# Substitutions in a minibinder against citrate lyase holo-[acyl-carrier protein] synthase

The target was citrate lyase holo-[acyl-carrier protein] synthase.

Target sequence: MDGSTTPVPVTLEQMLAAREERVRSQQAALAAHGLPLLSLTLVAPGPVKDSAALREVFCVALERLEALCREHGWRIAACRAWRQVTGCEALLAIDADAVQLKRAAVALEDTHALGRLWDLDVLGPDGRSLSRTALGLAPRRCLVCDEAAHACARSRAHPLEQLQAAMARLLENHRHAAVC

Starting binder: GLSEEDKELIKRAIELLKSGKGSYKEVYKIISQISDEEVKEALKLSLENGEFNVDFFEDILED

Folding the sequences together gives this model.
């Protein structure tokens, strides 16, 4: 069975449907475990959301999340990961304080070489999403430059090709560092 | 800066996203009502780029 390597662009309707299904999966996981959740998705500029490169970025995220939990002594009660045309996703139920989990997830996003390509959403056991702003944390950084991602999006500072080239460079730099 | 009407729309979107019960179609409809065109387009782009989340919306609101 060949994983899809052919670019398959997705529509707005497909993206919205995937997010609605994500909500249902989160609700089921909360009901089953009563623990905070970490929802992993990818930042992928452009209409193609599934590729060999993006699957590699996703796998690194999963490996790092396992290591993060081990470093903090947090038990992973459940982990589901799936591939789909709208992008790889994972959902983890983690026996941790939700605020501490969010702070660690943000630190991972901000400091890991691929972290700007990860979206690590943390939900408390009540099902509510924790945010950077509520915790007094800085905005996400742009893929291309040192500015905030939302500021670059608002000013349209970087065309799509530049964003995609930045993603490719982040992955190539990570591959090089891993060999050394 | 953002009008008070646009701020209220973004706050409504944030609460839907935070609630964990989100109707992402409703959030998208709220975005369509925003009058500031740069902000509206940035929020729509966040869906395309996979940053359609509470943090992005809150960062826009705080800007």
């Amino acid at each position: 069975m060949d994983g899809s390597t052919t670019p398959v662009p997705v529509t707005l309707e497909q993206m919205l449907a995937a997010r609605e299904e994500r909500v249902r999966s989160q609700q089921a996981a909360l009901a089953a475990h009563g623990l905070p959740l970490l929802s992993l998705t990818l930042v992928a500029p452009g209409p193609v959301k599934d590729s060999a490169a993006l699957r590699e970025v996703f796998c690194v995220a999963l490996e790092r999340l396992e290591a993060l939990c081990r470093e903090h002594g947090w038990r992973i009660a459940a982990c589901r990961a799936w591939r789909q045309v709208t992008g790889c996703e994972a959902l983890l139920a983690i026996d941790a304080d939700a605020v501490q989990l969010k702070r660690a997830a943000v630190a991972l996003e901000d400091t890991h070489a691929l972290g700007r390509l990860w979206d690590l959403d943390v939900l408390g056991p009540d099902g509510r999403s924790l945010s950077r702003t509520a915790l007094g944390l800085a905005p996400r950084r742009c893929l291309v430059c040192d500015e905030a991602a939302h500021a670059c999006a608002r000013s349209r500072a970087h065309p799509l090709e530049q964003l995609q080239a930045a993603m490719a460079r982040l992955l190539e730099n990570h591959r090089h560092a891993a060999v050394c | 800066g953002l009008s008070e009407e646009d701020k209220e729309l973004i706050k409504r979107a944030i609460e839907l996203l935070k609630s964990g019960k989100g109707s992402y179609k409703e959030v998208y409809k709220i975005i369509s009502q925003i009058s500031d065109e740069e902000v509206k387009e940035a929020l729509k782009l966040s869906l395309e780029n996979g940053e359609f989340n509470v943090d992005f919306f809150e960062d826009i609101l705080e800007d």

All structures and effects on binding were computed rather than measured.

## Y24V, L45F and E62F

Given Y24V, L45F and E62F, predicted binding dropped. In the binder's second helix, Tyr24 had lain against target Arg19, Glu20 and Val23, whereas valine met Leu16 and Arg19. Binder Phe45 reached target Leu163, and Phe62 stayed on target Thr133. The loss could not be assigned to any one substitution, and the starting sequence remained the working design.

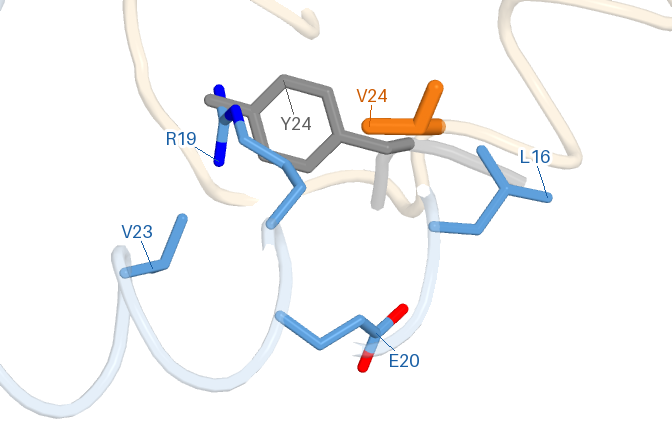
Y24V beside target Leu16, Arg19, Glu20 and Val23, with the old side chain gray, the new one orange and target residues blue. Only one of the repeated predictions is pictured each time, with dashes for its possible hydrogen bonds; the description keeps to bonds found in a majority of the models.

## S19T

Weaker binding was computed for S19T. Serine and threonine alike only grazed target Gly127 and Arg128, but binder Lys18 now sat close to Arg128. Repulsion between those positive charges may have been the cost.

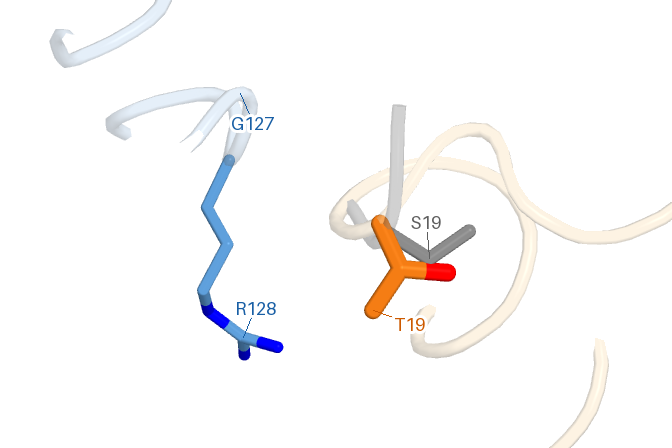
S19T beside target Gly127 and Arg128.

## D55E

Placed in the working design, D55E shifted predicted binding unfavorably. Asp55, in the binder's fourth helix, had formed salt bridges with target Lys102 and Arg132 and hydrogen-bonded to the Arg132 backbone. Glutamate kept all of this, but binder Ala42 came off target Ala153 and Arg154, suggesting that the extra methylene was accommodated by nudging the binder.

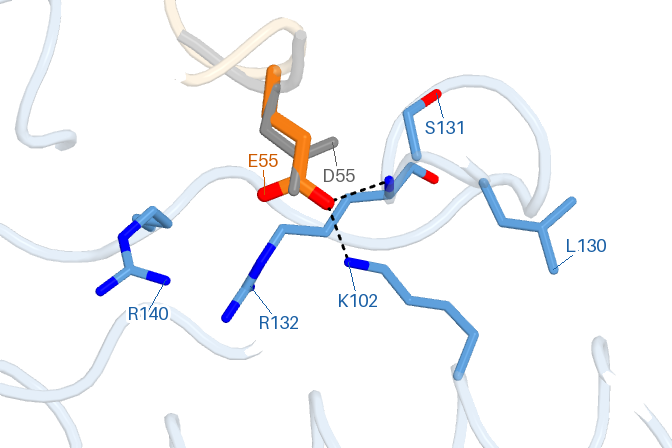
D55E among target Lys102, Ser131, Arg132 and Arg140.

## G20E, L45W and E62S

The modelled affinity of the G20E, L45W and E62S mutant was lower than the working design's. Binder Glu20 settled against target Gln27 and Gly127, and Trp45 against target Ala153, while Ser62 let go of target Thr133. That lost contact, or the loss of a flexible loop glycine, may have outweighed the new packing.

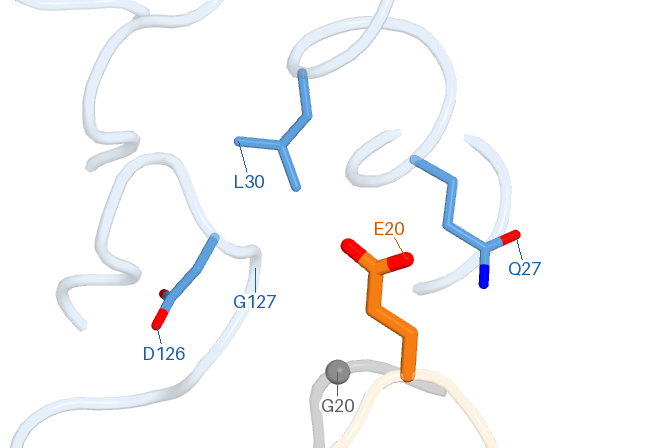
G20E near target Gln27 and Gly127.

## E48D

Affinity was predicted to fall should the binder carry E48D. In the third helix, both residues made the same backbone hydrogen bond to target Lys49, so the contacts did not explain the result.

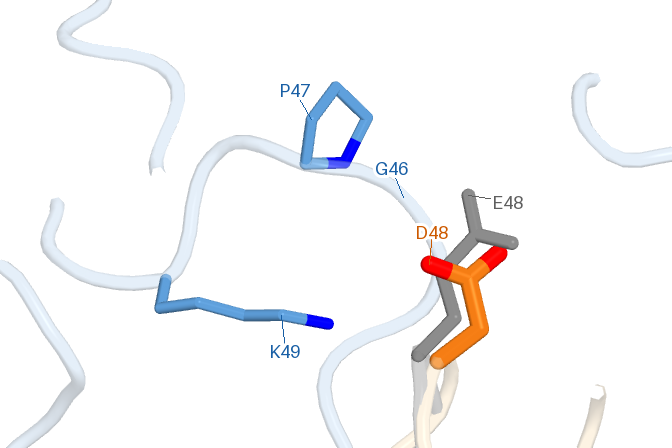
E48D beside target Gly46, Pro47 and Lys49.

## S19T, Y28R and D55E

With S19T, Y28R and D55E, the binder was predicted to grip far worse. Its Tyr28 had covered target Leu12, whereas arginine found no stable partner. Binder Lys18 again approached target Arg128, and Glu55 traded the salt bridge with target Arg132 for one with Arg140. S19T and D55E had each hurt alone, and uncovering the leucine plausibly added to the damage.

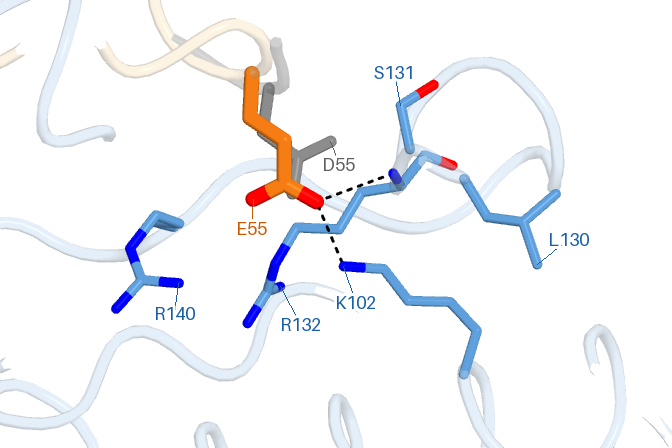
D55E with target Lys102, Arg132 and Arg140.

## F56V

Predicted binding dropped given F56V. From the binder's fourth helix, Phe56 had rested on target His150 and Ala153. Valine only brushed His150 and was probably too short to fill the ring's place.

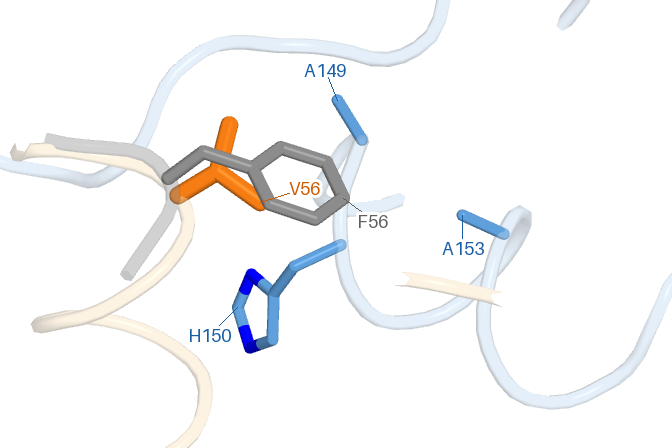
F56V facing target Ala149, His150 and Ala153.

## L47A

Essentially unaltered binding was computed for L47A. Binder Leu47 had leaned on target Leu12 and Leu16, while alanine scarcely reached Leu12 and Met15. That hydrophobic contact apparently contributed little, but with nothing gained, the working design kept leucine.

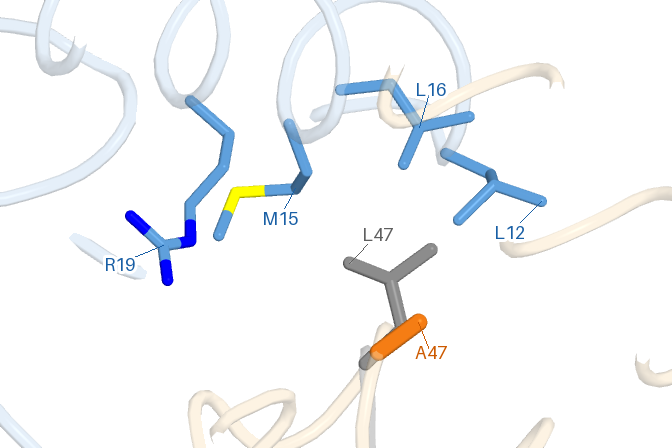
L47A near target Leu12, Met15 and Leu16.

## E38M, A42S and D55Y

Together, E38M, A42S and D55Y shifted predicted binding very unfavorably. Binder Glu38 had skimmed target Arg154, Ala42 had sat against target Ala153 and Arg154, and Asp55 had paired with target Lys102 and Arg132. The mutant could not be placed reliably, leaving its contacts unknown. A bulky, neutral ring at the charged site was a plausible culprit, though it was not tested alone.

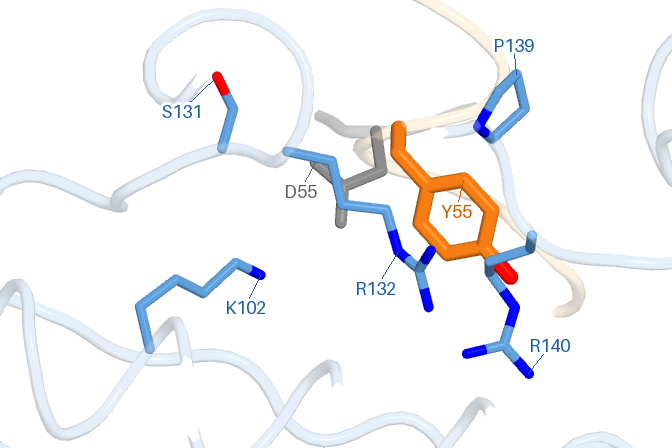
D55Y laid onto the working design's pose, near target Lys102, Arg132 and Arg140.

## E51Q

Compared with the working design, the E51Q mutant had lower predicted affinity. This binder loop residue still lay on target Val43 but lost its salt bridge to Arg140. Since the two side chains are similar in size, charge probably mattered, although binder Tyr24 and Asn49 also lost contacts.

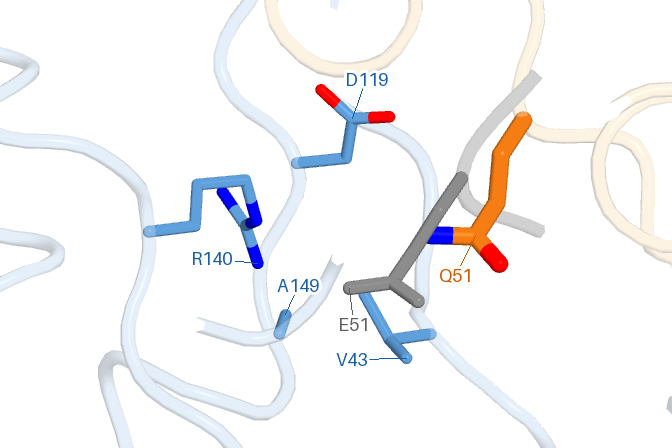
E51Q near target Val43 and Arg140.

## E58P

Should the binder carry E58P, its affinity was expected to fall steeply. Binder Glu58 had hydrogen-bonded to target Ser131 and Thr133, and no trustworthy complex emerged for the mutant. Proline lacks both the carboxylate and a backbone NH, so it may have removed those bonds and distorted the fourth helix as well.

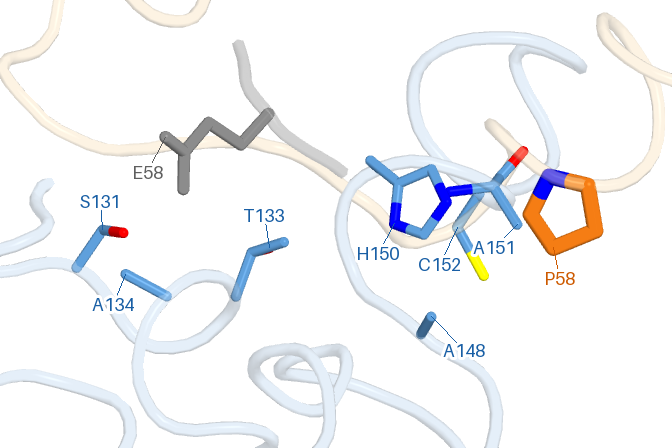
E58P laid onto the working design's pose, near target Ser131, Thr133 and His150.

## L45E

With L45E, the binder gripped the target better in the model. Leu45, in its third helix, had made only glancing contact with target Ala153, whereas glutamate formed a salt bridge with target Arg156. Binder Leu47 also picked up target Met15. The gain likely came from charge pairing, which phenylalanine and tryptophan could not have offered here. This mutant became the working design.

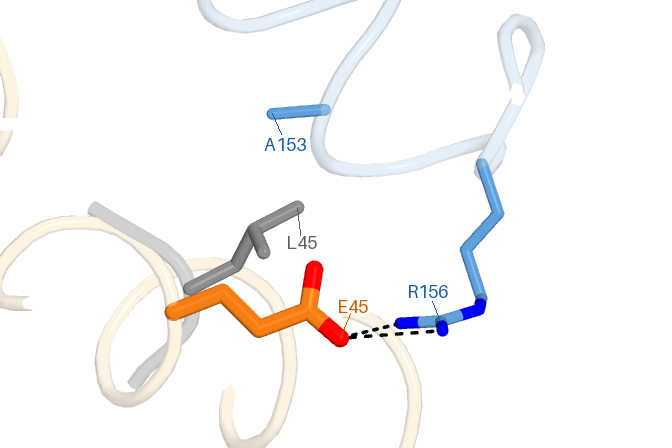
L45E beside target Ala153 and Arg156.

## G1S, S19T and V39A

Given G1S, S19T and V39A, predicted binding dropped below that of the new working design. Binder Val39 had packed against target Arg154, which Ala39 and the new N-terminal serine merely grazed. Thr19 again came with binder Lys18 close to target Arg128, and binder Leu47 lost its packing. S19T alone had already been unfavorable, so the share due to V39A was uncertain.

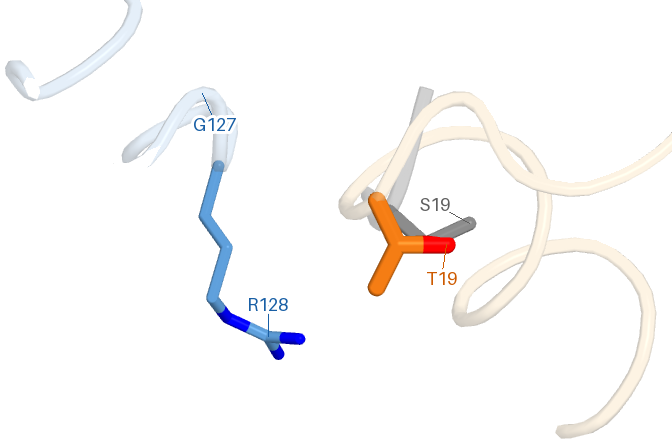
S19T next to target Gly127 and Arg128.

## K25H, F52K and F56L

Much weaker binding was computed for K25H, F52K and F56L. Binder Lys25 had paired with target Glu13, Phe52 had lain on target Arg19, and Phe56 on target His150 and Ala153. The mutant gave no dependable binding geometry. Removing both rings while putting lysine beside an arginine could explain this, but the effects were not separated.

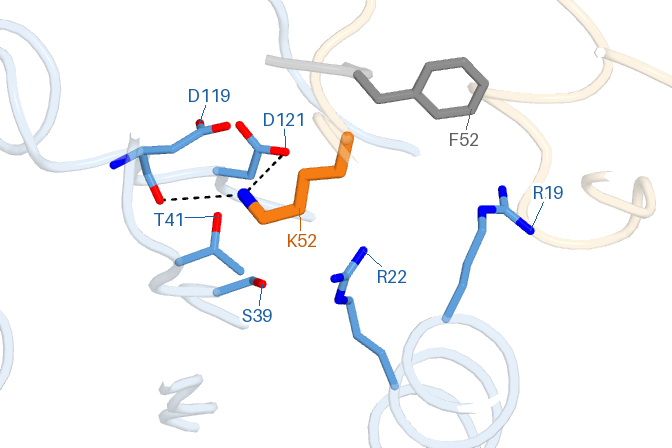
F52K near target Arg19, Arg22 and Asp119.

## L9K, Y24Q and E48I

Introduced into the working design, L9K, Y24Q and E48I shifted predicted binding favorably. Binder Gln24 gave up target Val23 but stayed against Arg19 and Glu20, adding a hydrogen bond to Arg19. Binder Ile48 kept the backbone bond to target Lys49, packed against Pro47 and gained a main-chain hydrogen bond with Gly46. Binder position 9 made no lasting contact before or after, so the other substitutions were the likelier contributors, though neither was isolated. All three were carried forward.

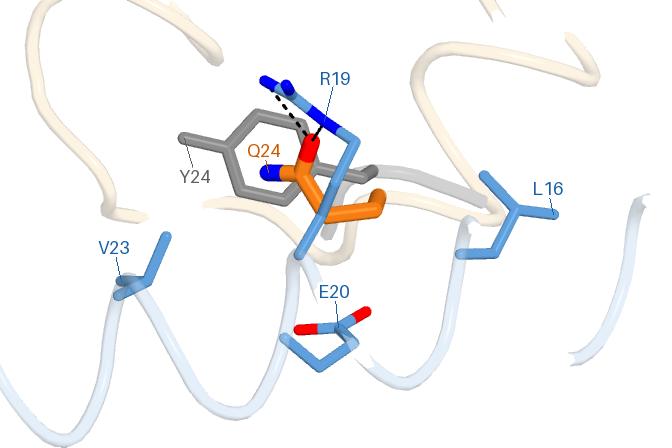
Y24Q beside target Leu16, Arg19, Glu20 and Val23.

## The design with L9K, Y24Q, L45E and E48I

The best design combined L9K, Y24Q, L45E and E48I. It was predicted to bind far better than the starting binder, and its interface was modelled with confidence.

Final binder: GLSEEDKEKIKRAIELLKSGKGSQKEVYKIISQISDEEVKEALKESLINGEFNVDFFEDILED

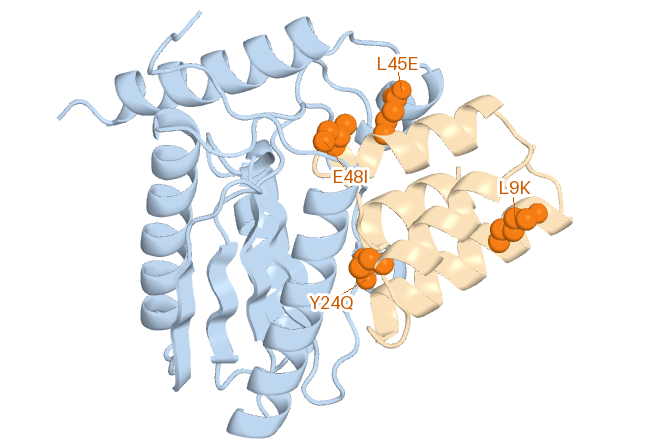
The final complex, with the target pale blue, the binder pale orange and the L9K, Y24Q, L45E and E48I side chains as orange spheres.

The predictions favored acidic binder residues facing the target's basic ones, notably Glu45 at Arg156 and Asp55 at Lys102, where even the longer glutamate did worse. Binder Glu51 was preferred to glutamine, although its salt bridge was absent from the final model. They also favored a ring at binder position 56 against target His150 and Ala153, and a helix-compatible hydrogen-bonding residue at 58 for target Ser131.

On the weaker evidence of combined substitutions, they favored polar Gln24 and aromatic Phe52 against target Arg19, hydrophobic Ile48 against target Pro47, and Tyr28 over target Leu12 and Leu16. Binder position 47 tolerated alanine. The changes to avoid in the binder, by these predictions, were threonine at 19, aspartate at 48, a larger residue at 55, a small one at 56 and proline at 58.